Target, the sulfurtransferase TusD from Litorivicinus lipolyticus: MKPYSLLISHESDATALDIARAMQATHQGLYRLFFFQAGVSQLNTNCYPTAGQSMAEQWSDFFAATQVDALACVTSALARGVLDTTQATKLGRHPTLCAGAALGGLGQLADAYEHSRVVHIK

Starting nanobody (VHH), numbered sequentially along the chain: DVQLVESGGGLVHPGGSLRLSCAASGRTSRIIMMGWFRQAPGKDREFVAAIKKIAGNTYYADSVQGRFTISRDNDKNSVYLQMNSLKPEDTAVYYCAAMTVGGPRDKPESYAYWGRGTQVTVSS

Folding the sequences together gives this model.
Amino acid sequence: MKPYSLLISHESDATALDIARAMQATHQGLYRLFFFQAGVSQLNTNCYPTAGQSMAEQWSDFFAATQVDALACVTSALARGVLDTTQATKLGRHPTLCAGAALGGLGQLADAYEHSRVVHIK
Amino acid sequence: DVQLVESGGGLVHPGGSLRLSCAASGRTSRIIMMGWFRQAPGKDREFVAAIKKIAGNTYYADSVQGRFTISRDNDKNSVYLQMNSLKPEDTAVYYCAAMTVGGPRDKPESYAYWGRGTQVTVSS
């Protein structure tokens, strides 16, 4: 049975992370997490809650525990100020993409559709 | 299923540099992360560095941060460890390892496949 991938386009709440934790606990596991459109904001270290951990911190903890392949759409990310070190340096900004994720393109989303069962969390 | 072959070890003076290579073969599409571990005589195997195969994120043990650089060439199914500013404390057998089922990057138990190791000796 093919593993799952998540396409995450919904901004900030723990729904996608809770689903990712559940899928990772199965024997099929996770193939890829792809953050798209508003979903990339979950990975922004400059976003924080009134109390507790930010979504970016929670995602980074998950990435560190599992090493899941986690990519943010580069176009969506740049449009929303979610920058890796390379993009931040080019723009004279501070990096804002959380640890454990990377920027990626739609080709890697297409690869996920080919090799996994993609669940879109809107 | 996955075979890993390290190369590039040797003897070097303190402050010197070495570049380790690890070539992966077999069912390499299963690999999600490649790592380097080392084992000095009488000590447990310790994490050195790791790189995610696709996303490319890199991770380093505190003891090598800023001196060692891990990189990859996915076309050649290879990873490299550039070791600069070498110290006698870096003397160990260095092992290449491959993760195929997700787990903590700094635990040997997370890695299913291992090379035979290459000796690095840093001595005056």

All structures and changes in binding described here were predicted by computation, and none was measured.

## Trial 1: I54Y

In the starting design, which served as the template (the best design so far), I54 of the binder's CDR2 lay against D69 in a target loop. Replacing it with tyrosine was predicted to impair binding, and the template was kept. The variant could not be placed reliably on the target. The aromatic ring may have been too bulky for this site, although there were no dependable contacts to confirm that.

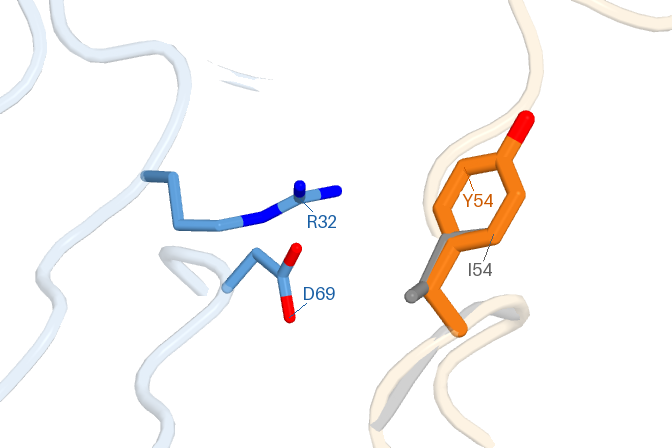
I54Y laid onto the earlier pose, with the old side chain in gray, the new one in orange, and target residues R32 and D69 in blue. Here and below, any dashes link polar atoms that lie close in one sampled model; a bond that most other predictions lack is treated as absent in the text.

## Trial 2: R105A

The binder's R105, in CDR3, only grazed target residues A64 and Q67. With alanine in its place, predicted affinity fell, and the change was dropped. No dependable binding arrangement emerged. The light contacts explain little, but a methyl group has neither the reach nor the polar end of arginine, and either may have mattered.

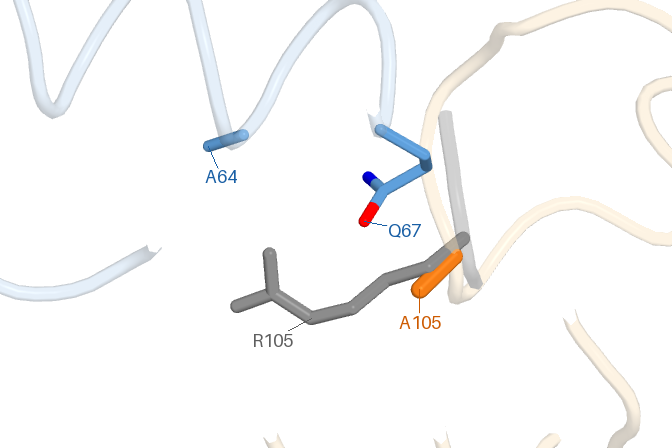
R105A laid onto the earlier pose, with target residues A64 and Q67.

## Trial 3: A55E

A55, in CDR2, made faint contact with the target's D69, A70, L71 and A102. Glutamate here was predicted to impair binding, so alanine stayed. The variant's position on the target was uncertain. A longer, negatively charged side chain would plausibly be unwelcome among small or hydrophobic neighbors and close to the carboxylate of D69.

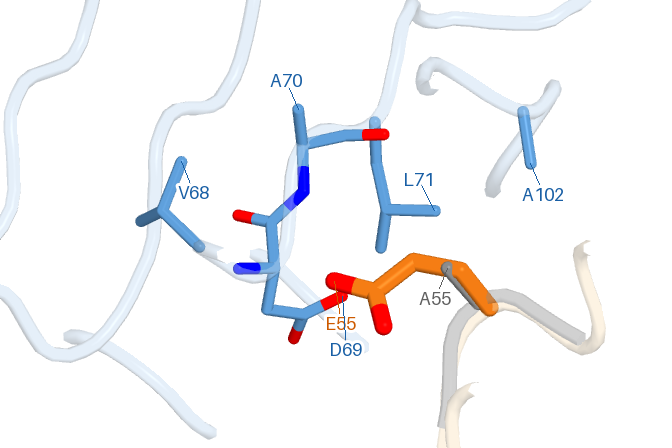
A55E laid onto the earlier pose, with target residues V68, D69, A70, L71 and A102.

## Trial 4: T100V

The binder's T100, in CDR3, had no consistent contact with the target. When it became valine, predicted affinity rose sharply, and the variant became the template.

V100 itself only brushed the target's Y31, but the nanobody settled into a different pose. Binder R30 now rested against target H115, binder I32 against target D69, and binder I54 moved from D69 to L71, on a target strand. Binder N57 lost its contact with target G100 and its hydrogen bond to the backbone of target A101. Valine has nearly the shape of threonine, with a methyl in place of the hydroxyl. The benefit therefore probably came from the new seating that this less polar residue allowed, more than from its own slight contact.

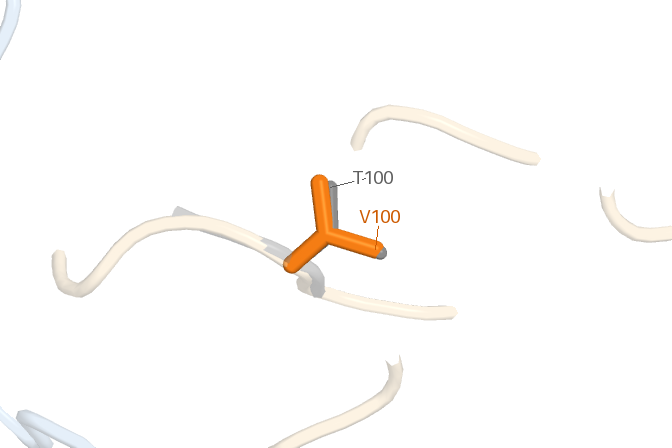
T100V with the old binder laid onto the new pose, where no target residue is close enough to be drawn.

## Trial 5: V100L

Leucine was next tried in place of the binder's V100, which lightly touched target Y31. The change was predicted to impair binding severely and was discarded. It left no trustworthy pose. Leucine is also hydrophobic, but it is longer and branches farther from the backbone. Taken with the threonine result, this suggested that the position needed a side chain that was both nonpolar and compact.

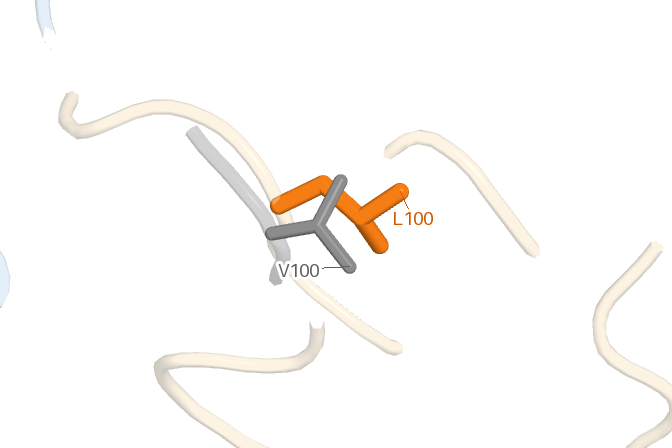
V100L, with no target residue near enough to be drawn.

## Trial 6: I32K

I32, in the binder's CDR1, rested against target D69. Exchanging it for lysine produced a large rise in predicted affinity, and this design took over as the template.

K32 kept the contact with D69, and it both lay against and hydrogen-bonded to target Y31. Binder R30 and V100 now also pressed on Y31, and binder V101 on target L30, while binder K52 and I54 lost their packing against target Q67 and A102, respectively. Lysine offers a flexible carbon chain for packing and an amino group for hydrogen bonding, and its charge may have suited the acidic D69. These advantages apparently outweighed the like charge of the target's R32 nearby.

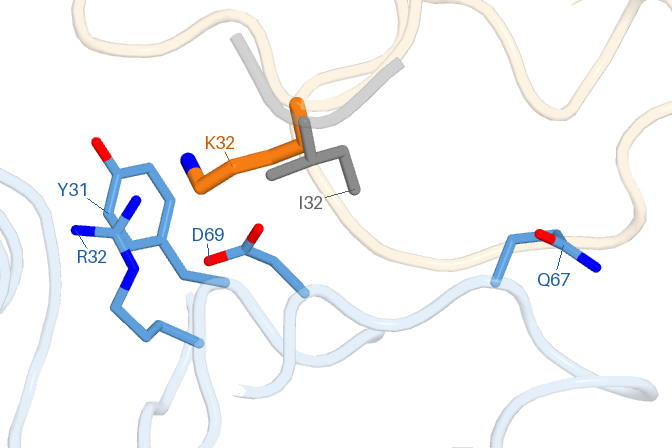
I32K with target residues Y31, R32, Q67 and D69.

## Trial 7: R30F

The binder's R30, in CDR1, lay against target Y31 and the helical residue H115. With phenylalanine there, predicted affinity fell steeply, and arginine was retained.

F30 found no lasting contact, and the pose shifted. Binder S29 lost its hydrogen bond to target D111, and binder K32 lost both its bond to Y31 and its packing there. New hydrogen bonds from K32 to the backbone of target L30 and from binder K52 to that of target V68, with renewed packing of K52 on target Q67, did not compensate. A rigid ring probably could not follow the path of the long, flexible arginine, even with aromatic partners available.

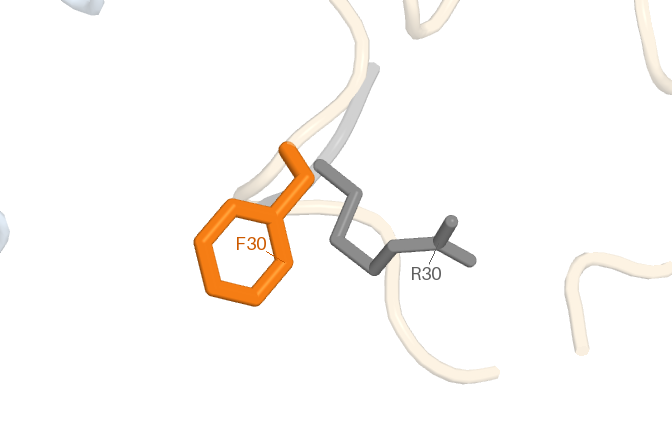
R30F with the old binder laid onto the new pose, where no target residue lies within drawing range.

## Trial 8: I54V

In the template, the binder's I54 sat against target L71. Shortening it to valine was predicted to impair binding greatly, and the template stood. V54 barely reached the target's L71 and Q108, so removing a single carbon seemed enough to loosen this hydrophobic contact. Tyrosine had also fared worse, though in the earlier pose, which suggested a fairly narrow preference for isoleucine's size and shape.

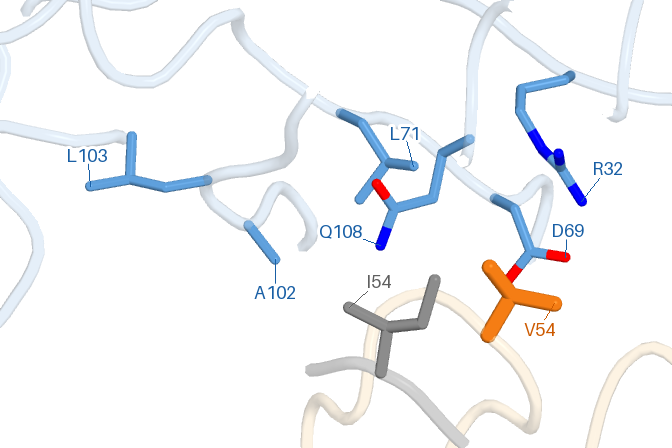
I54V with target residues R32, D69, L71, A102, L103 and Q108.

## Trial 9: R105Q

By now the binder's R105 rested against target Q67. Glutamine at this position was predicted to improve binding, and the variant was carried forward as the template.

Q105 formed a hydrogen bond to Q67, and binder K52 and Y59 each gained one to the same residue. An amide can both donate and accept hydrogen bonds, and the shorter, neutral side chain may have let these partners gather around Q67. Alanine could offer no such bond, which would explain why shortening alone had not helped in the starting design.

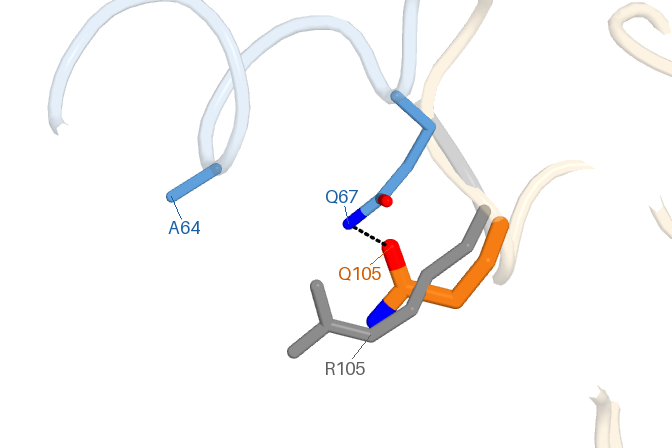
R105Q with target residues A64 and Q67.

## Trial 10: G102N

The binder's G102, in CDR3, used its backbone to hydrogen-bond to target Q24 and to the backbone of target L30. Predicted affinity fell a long way when it was replaced by asparagine, and the change was rejected. The complex no longer had a well-defined arrangement. Glycine permits a close approach and backbone angles that are difficult for most residues, so adding a side chain may have disrupted the geometry these bonds required.

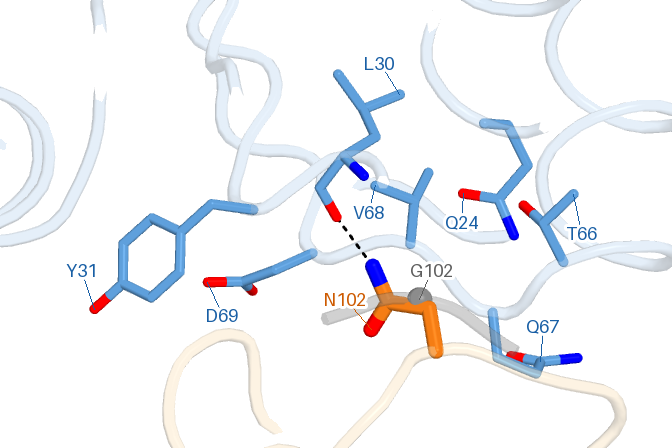
G102N with target residues Q24, L30, Y31, T66, Q67, V68 and D69.

## Trial 11: K32E

The binder's K32 hydrogen-bonded to target Y31 and lay against Y31 and D69, close to the target's positive R32. Reversing its charge with glutamate was predicted to impair binding badly, so lysine remained. No reliable pose was found. Glutamate might have paired with R32, but it would also have brought a negative charge up to D69, and that repulsion may have counted for more.

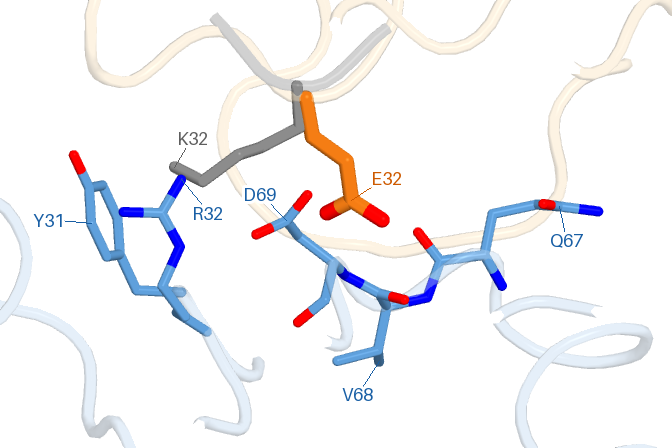
K32E laid onto the earlier pose, with target residues Y31, R32, Q67, V68 and D69.

## Trial 12: K52H

K52, in the binder's CDR2, hydrogen-bonded to target Q67 and to the backbone of target G100. Histidine in its place brought a large fall in predicted affinity and was not kept. The variant could not be positioned with any certainty. Histidine is shorter, stiffer and mostly uncharged, and it probably could not bridge these two target loops as lysine had.

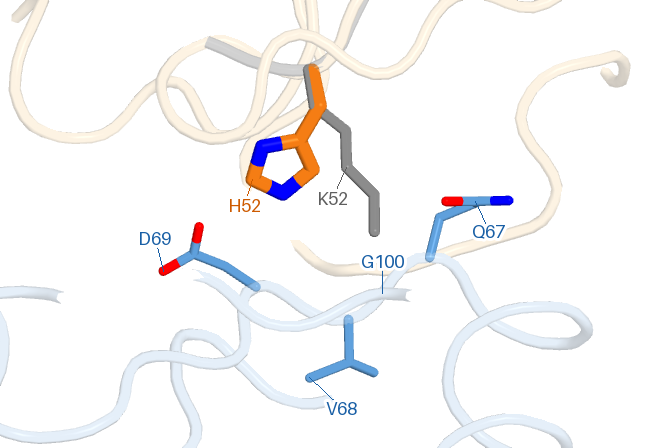
K52H laid onto the earlier pose, with target residues Q67, V68, D69 and G100.

## Trial 13: K32Y

Tyrosine was then substituted for the binder's K32, the partner of target Y31 and D69. Predicted affinity fell markedly, and the template was unchanged. The binding arrangement was again unresolved. Tyrosine can pack and hydrogen-bond, but it is broad, rigid and neutral. Since isoleucine and glutamate had also done worse than lysine, the site appeared to prefer a slender side chain with a positive tip.

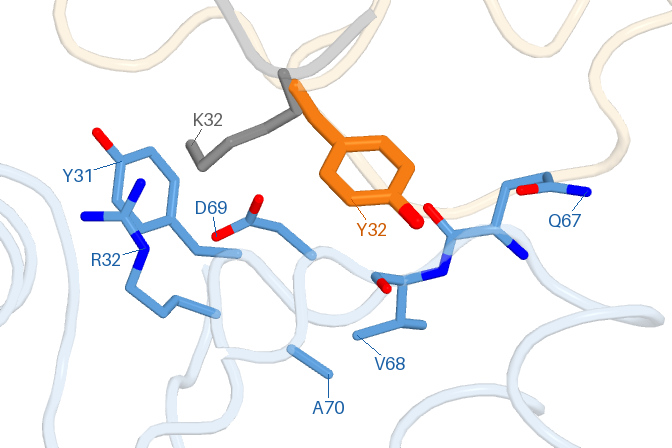
K32Y laid onto the earlier pose, with target residues Y31, R32, Q67, V68, D69 and A70.

## Trial 14: Y59M

The binder's Y59, in CDR2, made a hydrogen bond to target Q67. With methionine, predicted affinity was essentially unchanged, and the template kept its tyrosine. M59 lost the bond and only skimmed Q67. That bond evidently contributed little, perhaps because binder K52 and Q105 already supplied Q67 with partners.

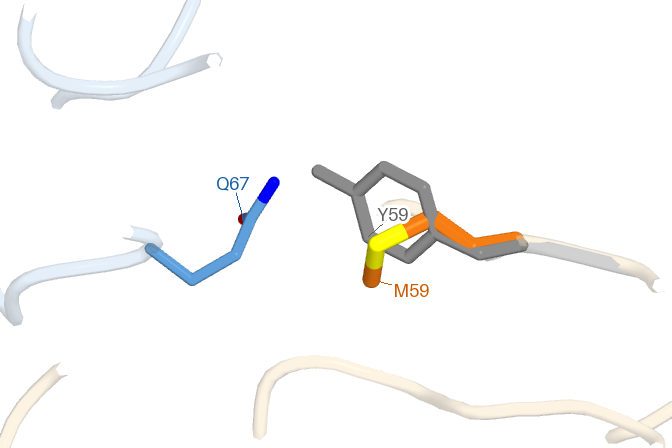
Y59M with target residue Q67.

## Trial 15: G102V

Valine was tried at the binder's G102, whose backbone bonded to target Q24 and L30. This was predicted to impair binding heavily, and glycine was retained. No credible pose resulted. Because polar asparagine and nonpolar valine had fared alike, the likely difficulty was having any side chain at this close approach.

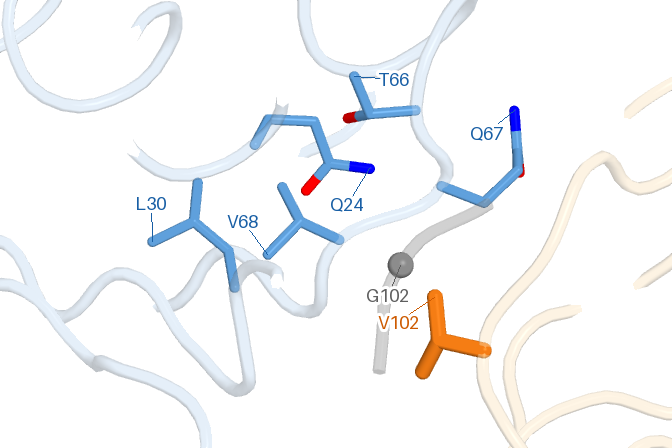
G102V with target residues Q24, L30, T66, Q67 and V68.

## What the target wants from a binder

The best design was the template from trial 9, carrying T100V+I32K+R105Q. It had a confidently modelled interface and a far higher predicted affinity than the starting nanobody.

Final sequence: DVQLVESGGGLVHPGGSLRLSCAASGRTSRIKMMGWFRQAPGKDREFVAAIKKIAGNTYYADSVQGRFTISRDNDKNSVYLQMNSLKPEDTAVYYCAAMVVGGPQDKPESYAYWGRGTQVTVSS

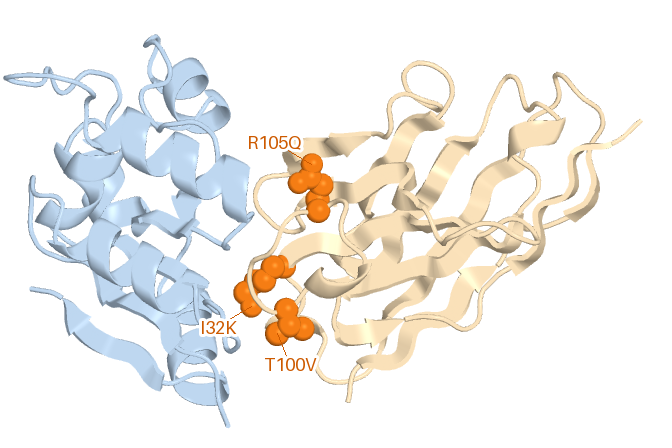
The whole final complex, with the target in pale blue, the binder in pale orange, and the side chains that differ from the start as orange spheres.

The predictions favored a binder that enclosed the target's Y31, using a long, flexible arginine at binder position 30, a lysine at 32 that also reached target D69, and a compact, nonpolar valine at 100. Around target Q67 they favored hydrogen-bonding side chains, lysine at binder position 52 and glutamine at 105, while the tyrosine at 59 was replaceable. Target L71 was best met by isoleucine at 54, and glycine at 102 let the CDR3 backbone bond to target Q24 and L30. Binder S29, M33, V101 and G103 also contacted the target, but were never varied.

The changes to avoid, according to the predictions, were acidic residues near target D69 (binder positions 32 and 55), rings at 30, 32, 52 and 54, shortening to valine at 54 or alanine at 105, leucine at 100, and added bulk at 102.